A single arginine stands among the leucines and prolines of a largely nonpolar site on the target, a glyoxalase/bleomycin resistance protein/dioxygenase superfamily protein from Nocardiopsis. The binder is a nanobody. All structures and binding outcomes here come from computation, not measurement.

Target sequence: MPESIFATHACLDSLVLYTTRAEECRDFYNALGLAFGEESDPVRDGPSRYTSRLPLGPVLEIRPAPDGHGASDLRLSLALDVTETDPPLSRGEHLLIDPDGRRVDVTVL

Starting nanobody: EVQLLESGGGLVQPGGSLRLSCAASGRTSGFDRMAWFRQAPGKERELVSEIDDDGPPNYADSVKGRFTISRDNSKNTLYLQMNSLKPEDTAVYYCNAISQRGIISFLYWGQGTLVTVSS

Folding the sequences together gives this model.
């Protein structure tokens, strides 16, 4: 049975999370160890943006939502191979909610 | 492990009453918010009522005046008193809770209990 090996070559380069609560989201995901840092371009943009550069995954960006828009509506699933969460998370699955009400499912390996 | 277990569902005639209970077990210091959701066949899960530590309970418009949510913190138990039941209230009712530890919010769901309102 020939399965297309080429269907498995796609990579997700970046994902932007729009939010009305950017600093709270930064702190939430940093409590999970994602190490969001501020990216600033003070010449062009207004409010701060935060990025996390995952070792083998996309650049994640937390970006303030445009005027008149709400936070992005999506669910994230994260696999963590780290015990540096605050509070500490046990091995296994955890259902979390971020500051914008997004479902964030975490599997601690 | 935190677990939520609903009870009190069943078959009831229109105009009748039921009281749902949701017992929480496991290692928890308590919940910041508890709620009842319901899901009728073929419909999206919807919020029925919620209660947090600080404010009055909130109710969906379709149940106001008929349903009463309450909690007993000493028993870690959530209740829903359902009066004047209508066939439209037929659904699986789910207990839902949020526990905040630091800046992380944990979400818990029960398995559900079926309420059928039929003559």
């Amino acid at each position: 049975m020939p399965e297309s090996i080429f269907a498995t070559h796609a990579c997700l380069d970046s994902l932007v999370l729009y939010t009305t609560r950017a600093e709270e989201c930064r702190d939430f995901y940093n409590a999970l160890g994602l190490a969001f840092g501020e990216e600033s371009d003070p010449v062009r943009d207004g409010p701060s943006r935060y990025t996390s550069r995952l070792p083998l995954g996309p650049v994640l960006e937390i970006r303030p939502a445009p005027d008149g828009h709400g936070a992005s509506d999506l669910r994230l699933s994260l696999a963590l191979d780290v015990t540096e969460t605050d509070p500490p998370l046990s091995r296994g699955e955890h259902l979390l909610i971020d500051p914008d009400g997004r479902r964030v499912d975490v599997t601690v390996l | 492990e935190v677990q939520l277990l609903e009870s009190g569902g069943g078959l009831v005639q229109p105009g009748g009453s039921l009281r749902l209970s949701c017992a929480a077990s496991g290692r928890t210091s308590g919940f910041d918010r508890m709620a009842w959701f319901r899901q009728a066949p073929g419909k999206e899960r919807e919020l029925v009522s919620e209660i947090d530590d600080d404010g009055p309970p909130n109710y969906a418009d379709s149940v106001k005046g008929r349903f009463t949510i309450s909690r007993d913190n000493s028993k870690n138990t959530l209740y829903l008193q359902m009066n004047s039941l209508k066939p439209e209230d037929t659904a699986v009712y789910y207990c839902n809770a949020i526990s905040q530890r630091g800046i992380i919010s944990f979400l818990y769901w029960g398995q559900g209990t079926l309420v059928t309102v039929s003559s």

Numbering runs sequentially along each chain, without an antibody scheme. The nanobody engages through its CDR3 loop, where Ser105 and Leu107 form backbone hydrogen bonds with target strand residues Ile97 and Leu95, respectively. Binder Ile103 and Ile104 lean on the target helix bearing Phe28 and Ala31, while binder Ile98 and Phe106 add nonpolar contacts. Each step mutates the parent sequence, the best nanobody so far.

## Step 1: Positions 101, 105 and 107

With Arg101Tyr, Ser105Arg and Leu107Tyr, predicted affinity is far lower. In the parent sequence, Arg101 grazes target Pro87 and the other two residues pair with the target strand. The variant cannot be placed reliably, and no single mutation can be blamed.

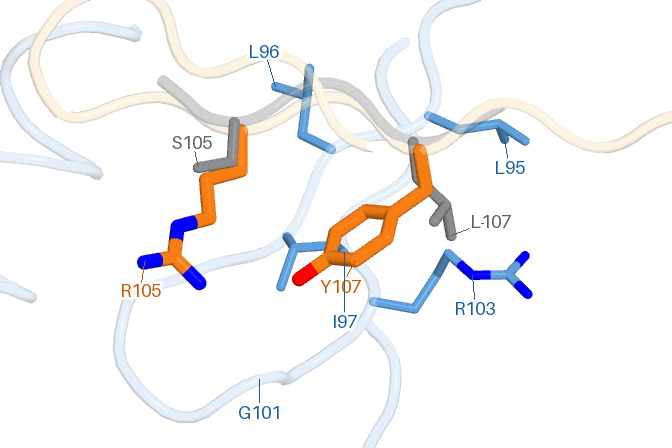
Leu107Tyr and Ser105Arg are overlaid on the parent pose near target Leu95, Ile97 and Arg103, with old side chains gray, new ones orange and target residues blue. Throughout, dashed lines are the polar contacts of just the one model drawn; some don't hold up in repeat predictions, and the text doesn't count them.

## Step 2: Phenylalanine at 107

Leu107Phe alone is predicted to be severely damaging. Leucine rests against target Leu95 and Ile97, whereas phenylalanine yields no dependable complex. A rigid ring may fit poorly beside this strand.

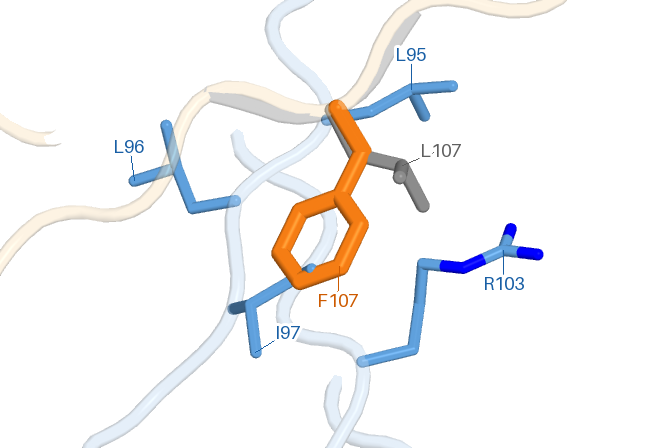
Leu107Phe is overlaid on the parent pose beside target Leu95, Leu96, Ile97 and Arg103.

## Step 3: Glutamate at 107

Leu107Glu improves predicted binding. Glutamate keeps the backbone bond and the contacts with target Leu95 and Ile97, and adds a salt bridge to the site's arginine, target Arg103. It probably suits this spot because its methylene groups cover the nonpolar strand while its carboxylate reaches the positive charge. Binder Arg101 also settles against target Pro87. This variant becomes the parent sequence.

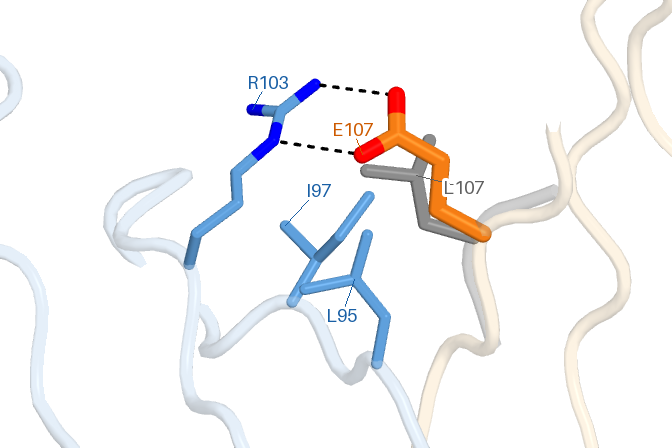
Leu107Glu is shown with target Leu95, Ile97 and Arg103.

## Step 4: Isoleucine at 101

Arg101Ile is predicted to be tolerated, with no real gain. Both side chains lie against target Pro87, suggesting that this contact needs no charge. The parent sequence keeps arginine.

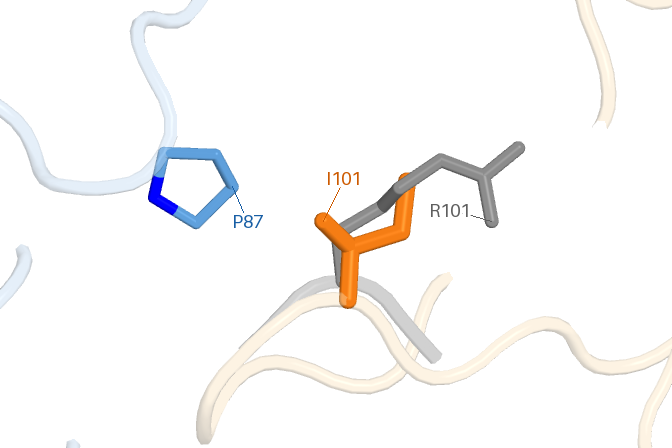
Arg101Ile appears beside target Pro87.

## Step 5: Tryptophan at 107

Glu107Trp underperforms badly in silico. Tryptophan cannot replace the salt bridge to target Arg103, and no trustworthy binding mode emerges. As in step 2, an aromatic ring seems ill suited to this position.

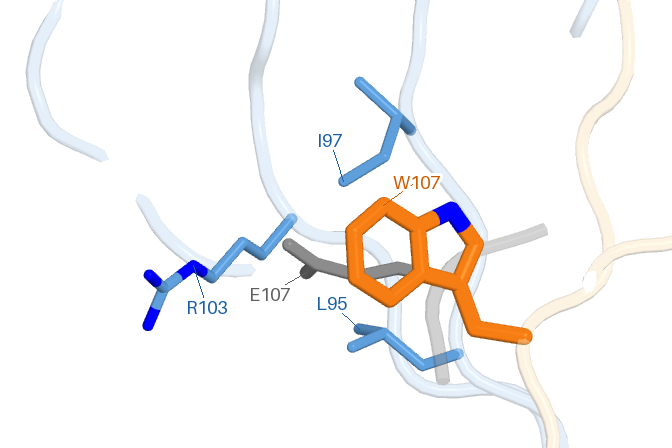
Glu107Trp is drawn with target Leu95, Ile97 and Arg103.

## Step 6: Glutamate at 105

After Ser105Glu, predicted binding is essentially unchanged. The backbone bond to target Ile97 persists, and the longer side chain now also touches that residue. The added contact brings no evident benefit, so serine stays.

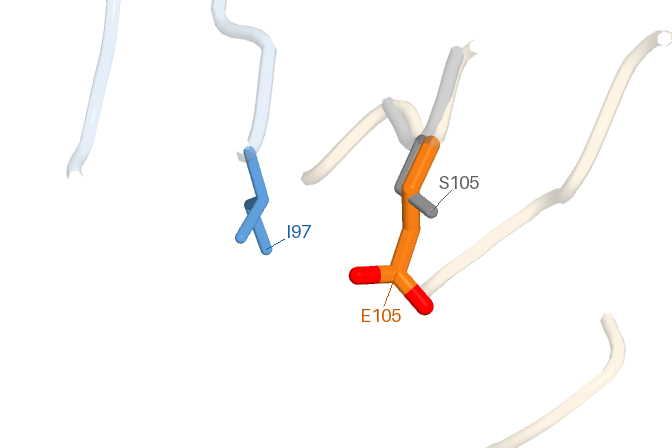
Ser105Glu is shown next to target Ile97.

## Step 7: Aspartate at 103

Predicted affinity with Ile103Asp is much lower. Isoleucine contacts target Asp27 and Phe28, but the variant has no reliable placement. A carboxylate here would plausibly repel target Asp27 and be costly to bury against the neighbouring ring.

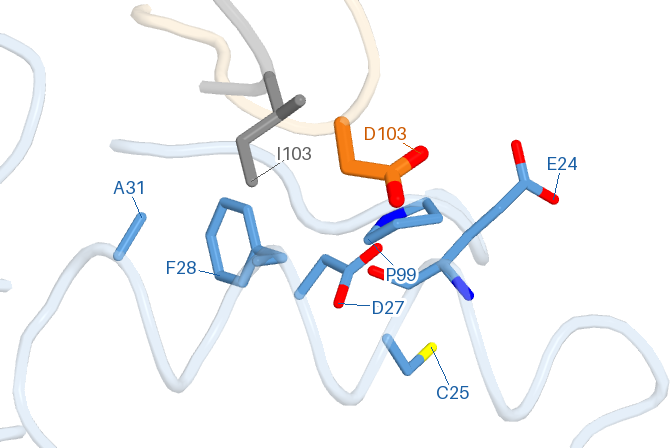
Ile103Asp is overlaid on the parent pose near target Glu24, Asp27, Phe28 and Ala31.

## Step 8: Positions 101, 105 and 107

The combination of Arg101Met, Ser105Val and Glu107Ile is far inferior by the score. The parent's contacts with target Pro87 and the strand give way to an uncertain arrangement. Losing the salt bridge may contribute, though the three mutations are not separated.

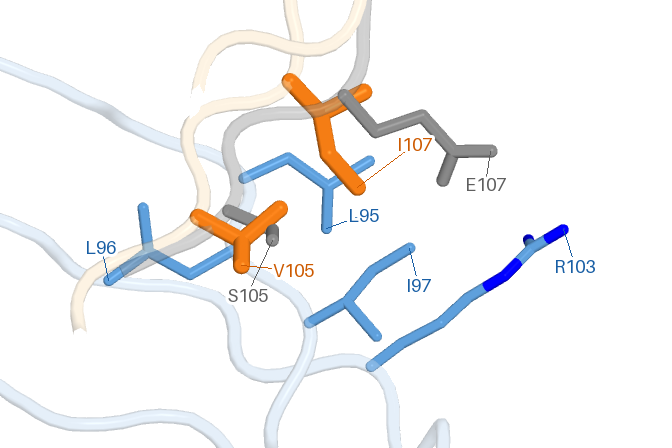
Glu107Ile and Ser105Val appear with target Leu95, Leu96, Ile97 and Arg103.

## Step 9: Phenylalanine at 101

Arg101Phe reduces predicted binding. Arginine rests on target Pro87, while phenylalanine only brushes it. Since isoleucine is tolerated here, the ring's shape is a likelier cause than the missing charge.

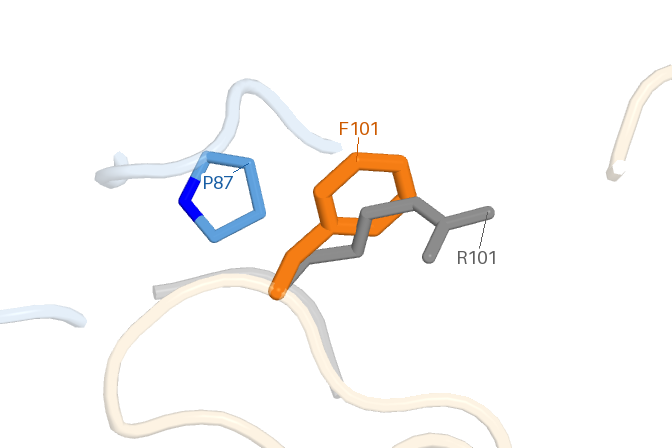
Arg101Phe is drawn beside target Pro87.

## Step 10: Serine at 103

Ile103Ser underperforms the parent sequence in silico. Serine still meets target Asp27 but loses Phe28, and new packing between binder Glu107 and target Arg103 does not compensate. The helix appears to favor a more nonpolar partner.

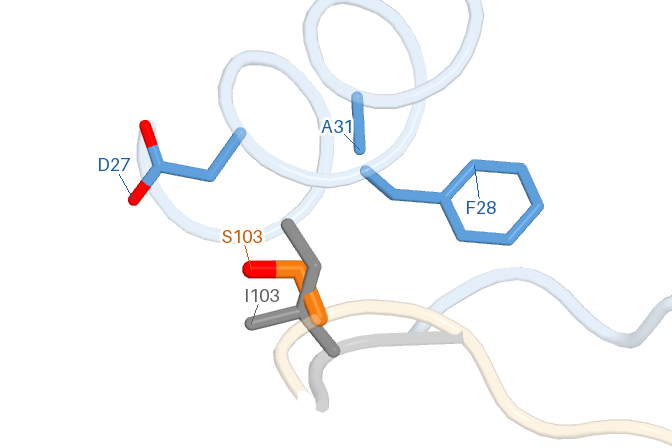
Ile103Ser is shown with target Asp27, Phe28 and Ala31.

## Step 11: Positions 103, 104 and 107

Together, Ile103Asp, Ile104Pro and Glu107Asp are predicted to be highly damaging. The original residues span the target's helix, loop and strand, and the variant finds no convincing position. Ile103Asp is already very costly alone. Proline could also distort the backbone, and aspartate has less reach toward target Arg103, but neither effect is isolated.

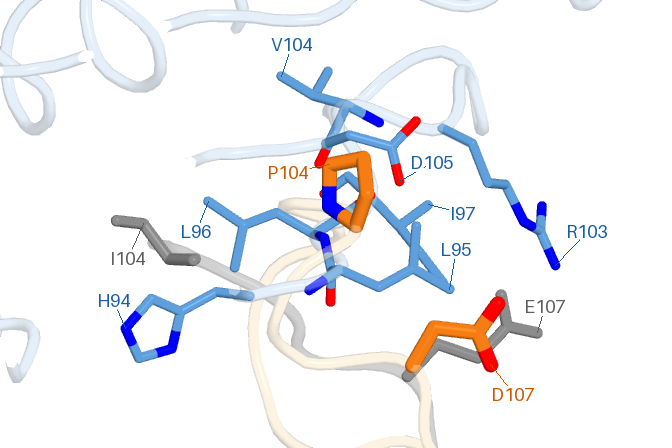
Ile104Pro and Glu107Asp are overlaid on the parent pose near target Leu95, Leu96, Ile97 and Arg103.

## Step 12: Lysine at 105

With Ser105Lys, predicted affinity is higher. Both residues make just the backbone bond to target Ile97, so the contacts do not explain the gain. Lys105 joins Glu107 in the parent sequence.

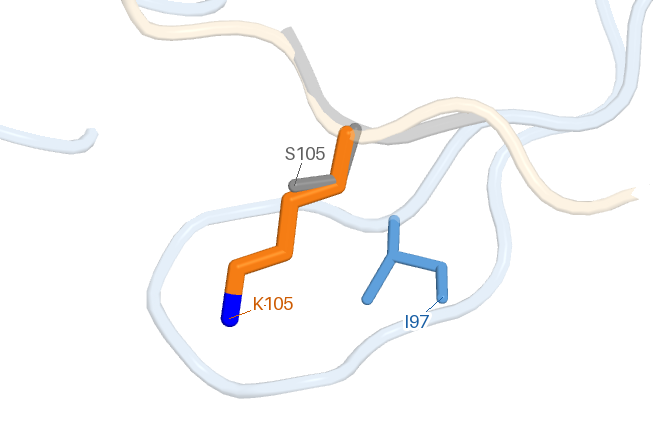
Ser105Lys appears next to target Ile97.

## Step 13: Positions 99, 104 and 105

The variant carrying Ser99Ala, Ile104Leu and Lys105Thr is superior by the score. Binder position 99 has no lasting target contact before or after. Leu104 keeps target Phe28, Ala31 and Pro87 and exchanges Leu96 for Leu32. Thr105 retains the backbone bond and adds packing against target Ile97. A closer nonpolar fit may be responsible, but the credit belongs to the set, and all three mutations carry forward.

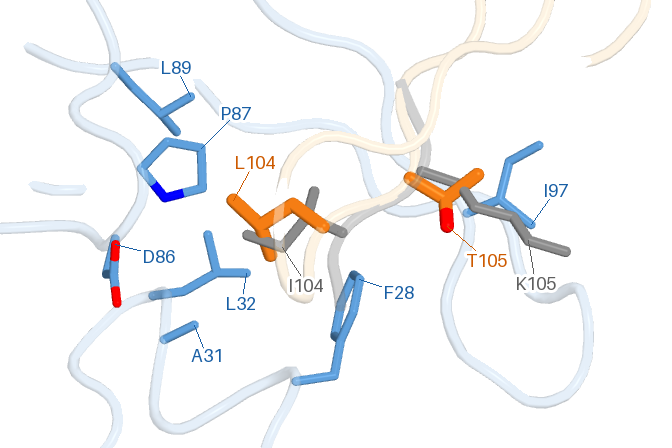
Ile104Leu and Lys105Thr are shown with target Phe28, Ala31, Leu32, Pro87 and Ile97.

## Step 14: Positions 28, 54 and 103

Thr28Val, Asp54Glu and Ile103Val leave predicted binding about the same. The first two, in CDR1 and CDR2, make no persistent contact with the target in either form. Valine touches target Asp27, which is by now isoleucine's only partner too. None of these conservative mutations is kept.

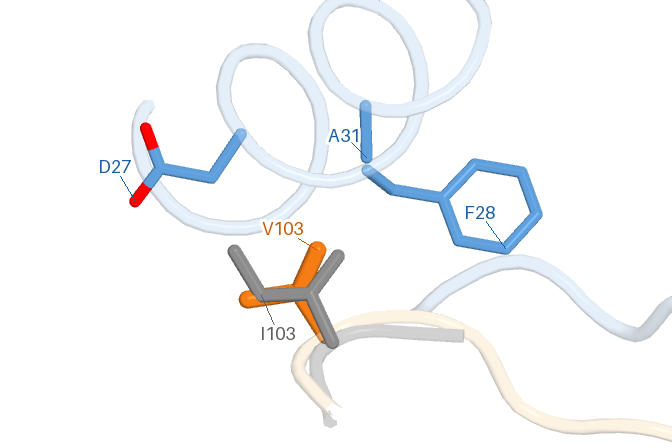
Ile103Val is drawn with target Asp27, Phe28 and Ala31.

## Step 15: Positions 98, 103 and 107

Combining Ile98Leu, Ile103Leu and Glu107Gln lowers predicted affinity. Leu98 nearly loses touch with target Ile97, while Leu103 gains target Ala31. Gln107 preserves the backbone bond and strand packing but, being neutral, forms no salt bridge to target Arg103. Either loss could account for the decline.

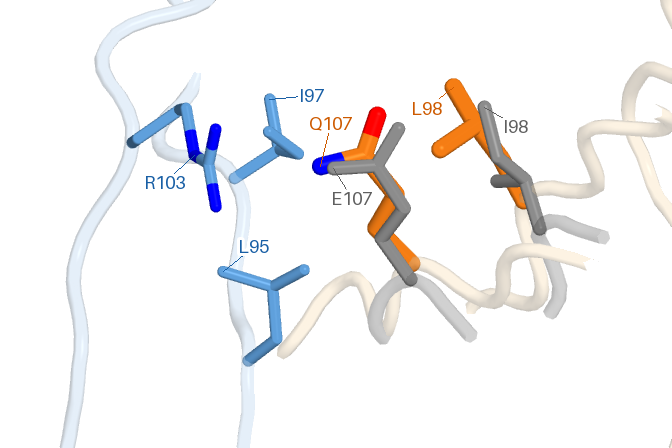
Glu107Gln and Ile98Leu appear with target Leu95, Ile97 and Arg103.

## Step 16: Positions 103, 104 and 105

With Ile103Phe, Leu104Tyr and Thr105Lys, the variant outperforms the parent sequence in silico. Where isoleucine touches only target Asp27, Phe103 also covers Phe28, Ala31 and Pro87. Tyr104 gives up target Phe28, gains Leu89 and Leu96, and hydrogen bonds to the backbones of Ala31 and Pro87. Lys105 keeps threonine's contacts with target Ile97, and binder Phe106 trades target Pro87 for His94. The new rings plausibly fill the space between helix and loop more fully, although no mutation is tested alone against this parent. All three are kept.

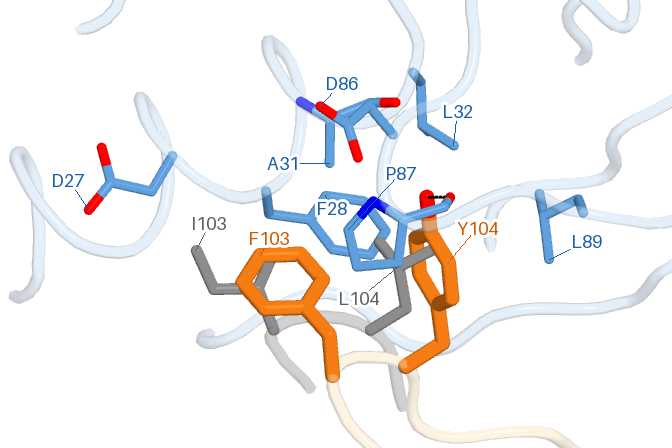
Leu104Tyr and Ile103Phe are shown with target Asp27, Phe28, Ala31, Leu32, Pro87 and Leu89.

## The resulting design

The step 16 variant is the best overall, with far higher predicted affinity than the start and a confidently modelled interface. Its net mutations are Ser99Ala, Ile103Phe, Ile104Tyr, Ser105Lys and Leu107Glu.

Final nanobody: EVQLLESGGGLVQPGGSLRLSCAASGRTSGFDRMAWFRQAPGKERELVSEIDDDGPPNYADSVKGRFTISRDNSKNTLYLQMNSLKPEDTAVYYCNAIAQRGFYKFEYWGQGTLVTVSS

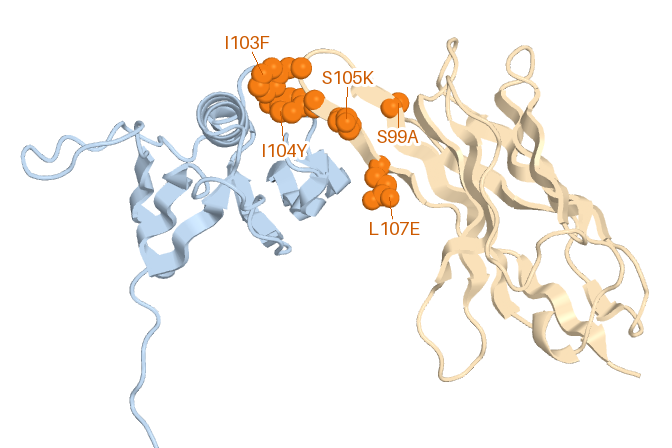
The final complex shows the target in pale blue and the binder in pale orange, with side chains that differ from the start as orange spheres.

The predictions favor a CDR3 that pairs its backbone with the target strand at binder positions 105 and 107. Glutamate is preferred at 107, where it lies across target Leu95 and Ile97 and reaches Arg103. Position 105 accepts several polar side chains, with lysine favored over serine. At binder 103 and 104, the predictions favor ample nonpolar surface against the target helix and loop, best supplied here by phenylalanine together with a hydrogen-bonding tyrosine. Binder Ile98 and Phe106 complete the packing.

The choices to avoid, by these predictions, are aromatic rings at binder 107, aspartate or serine at 103, and phenylalanine at 101. Giving up Glu107 also looks risky, since every variant that replaces it has reduced predicted binding.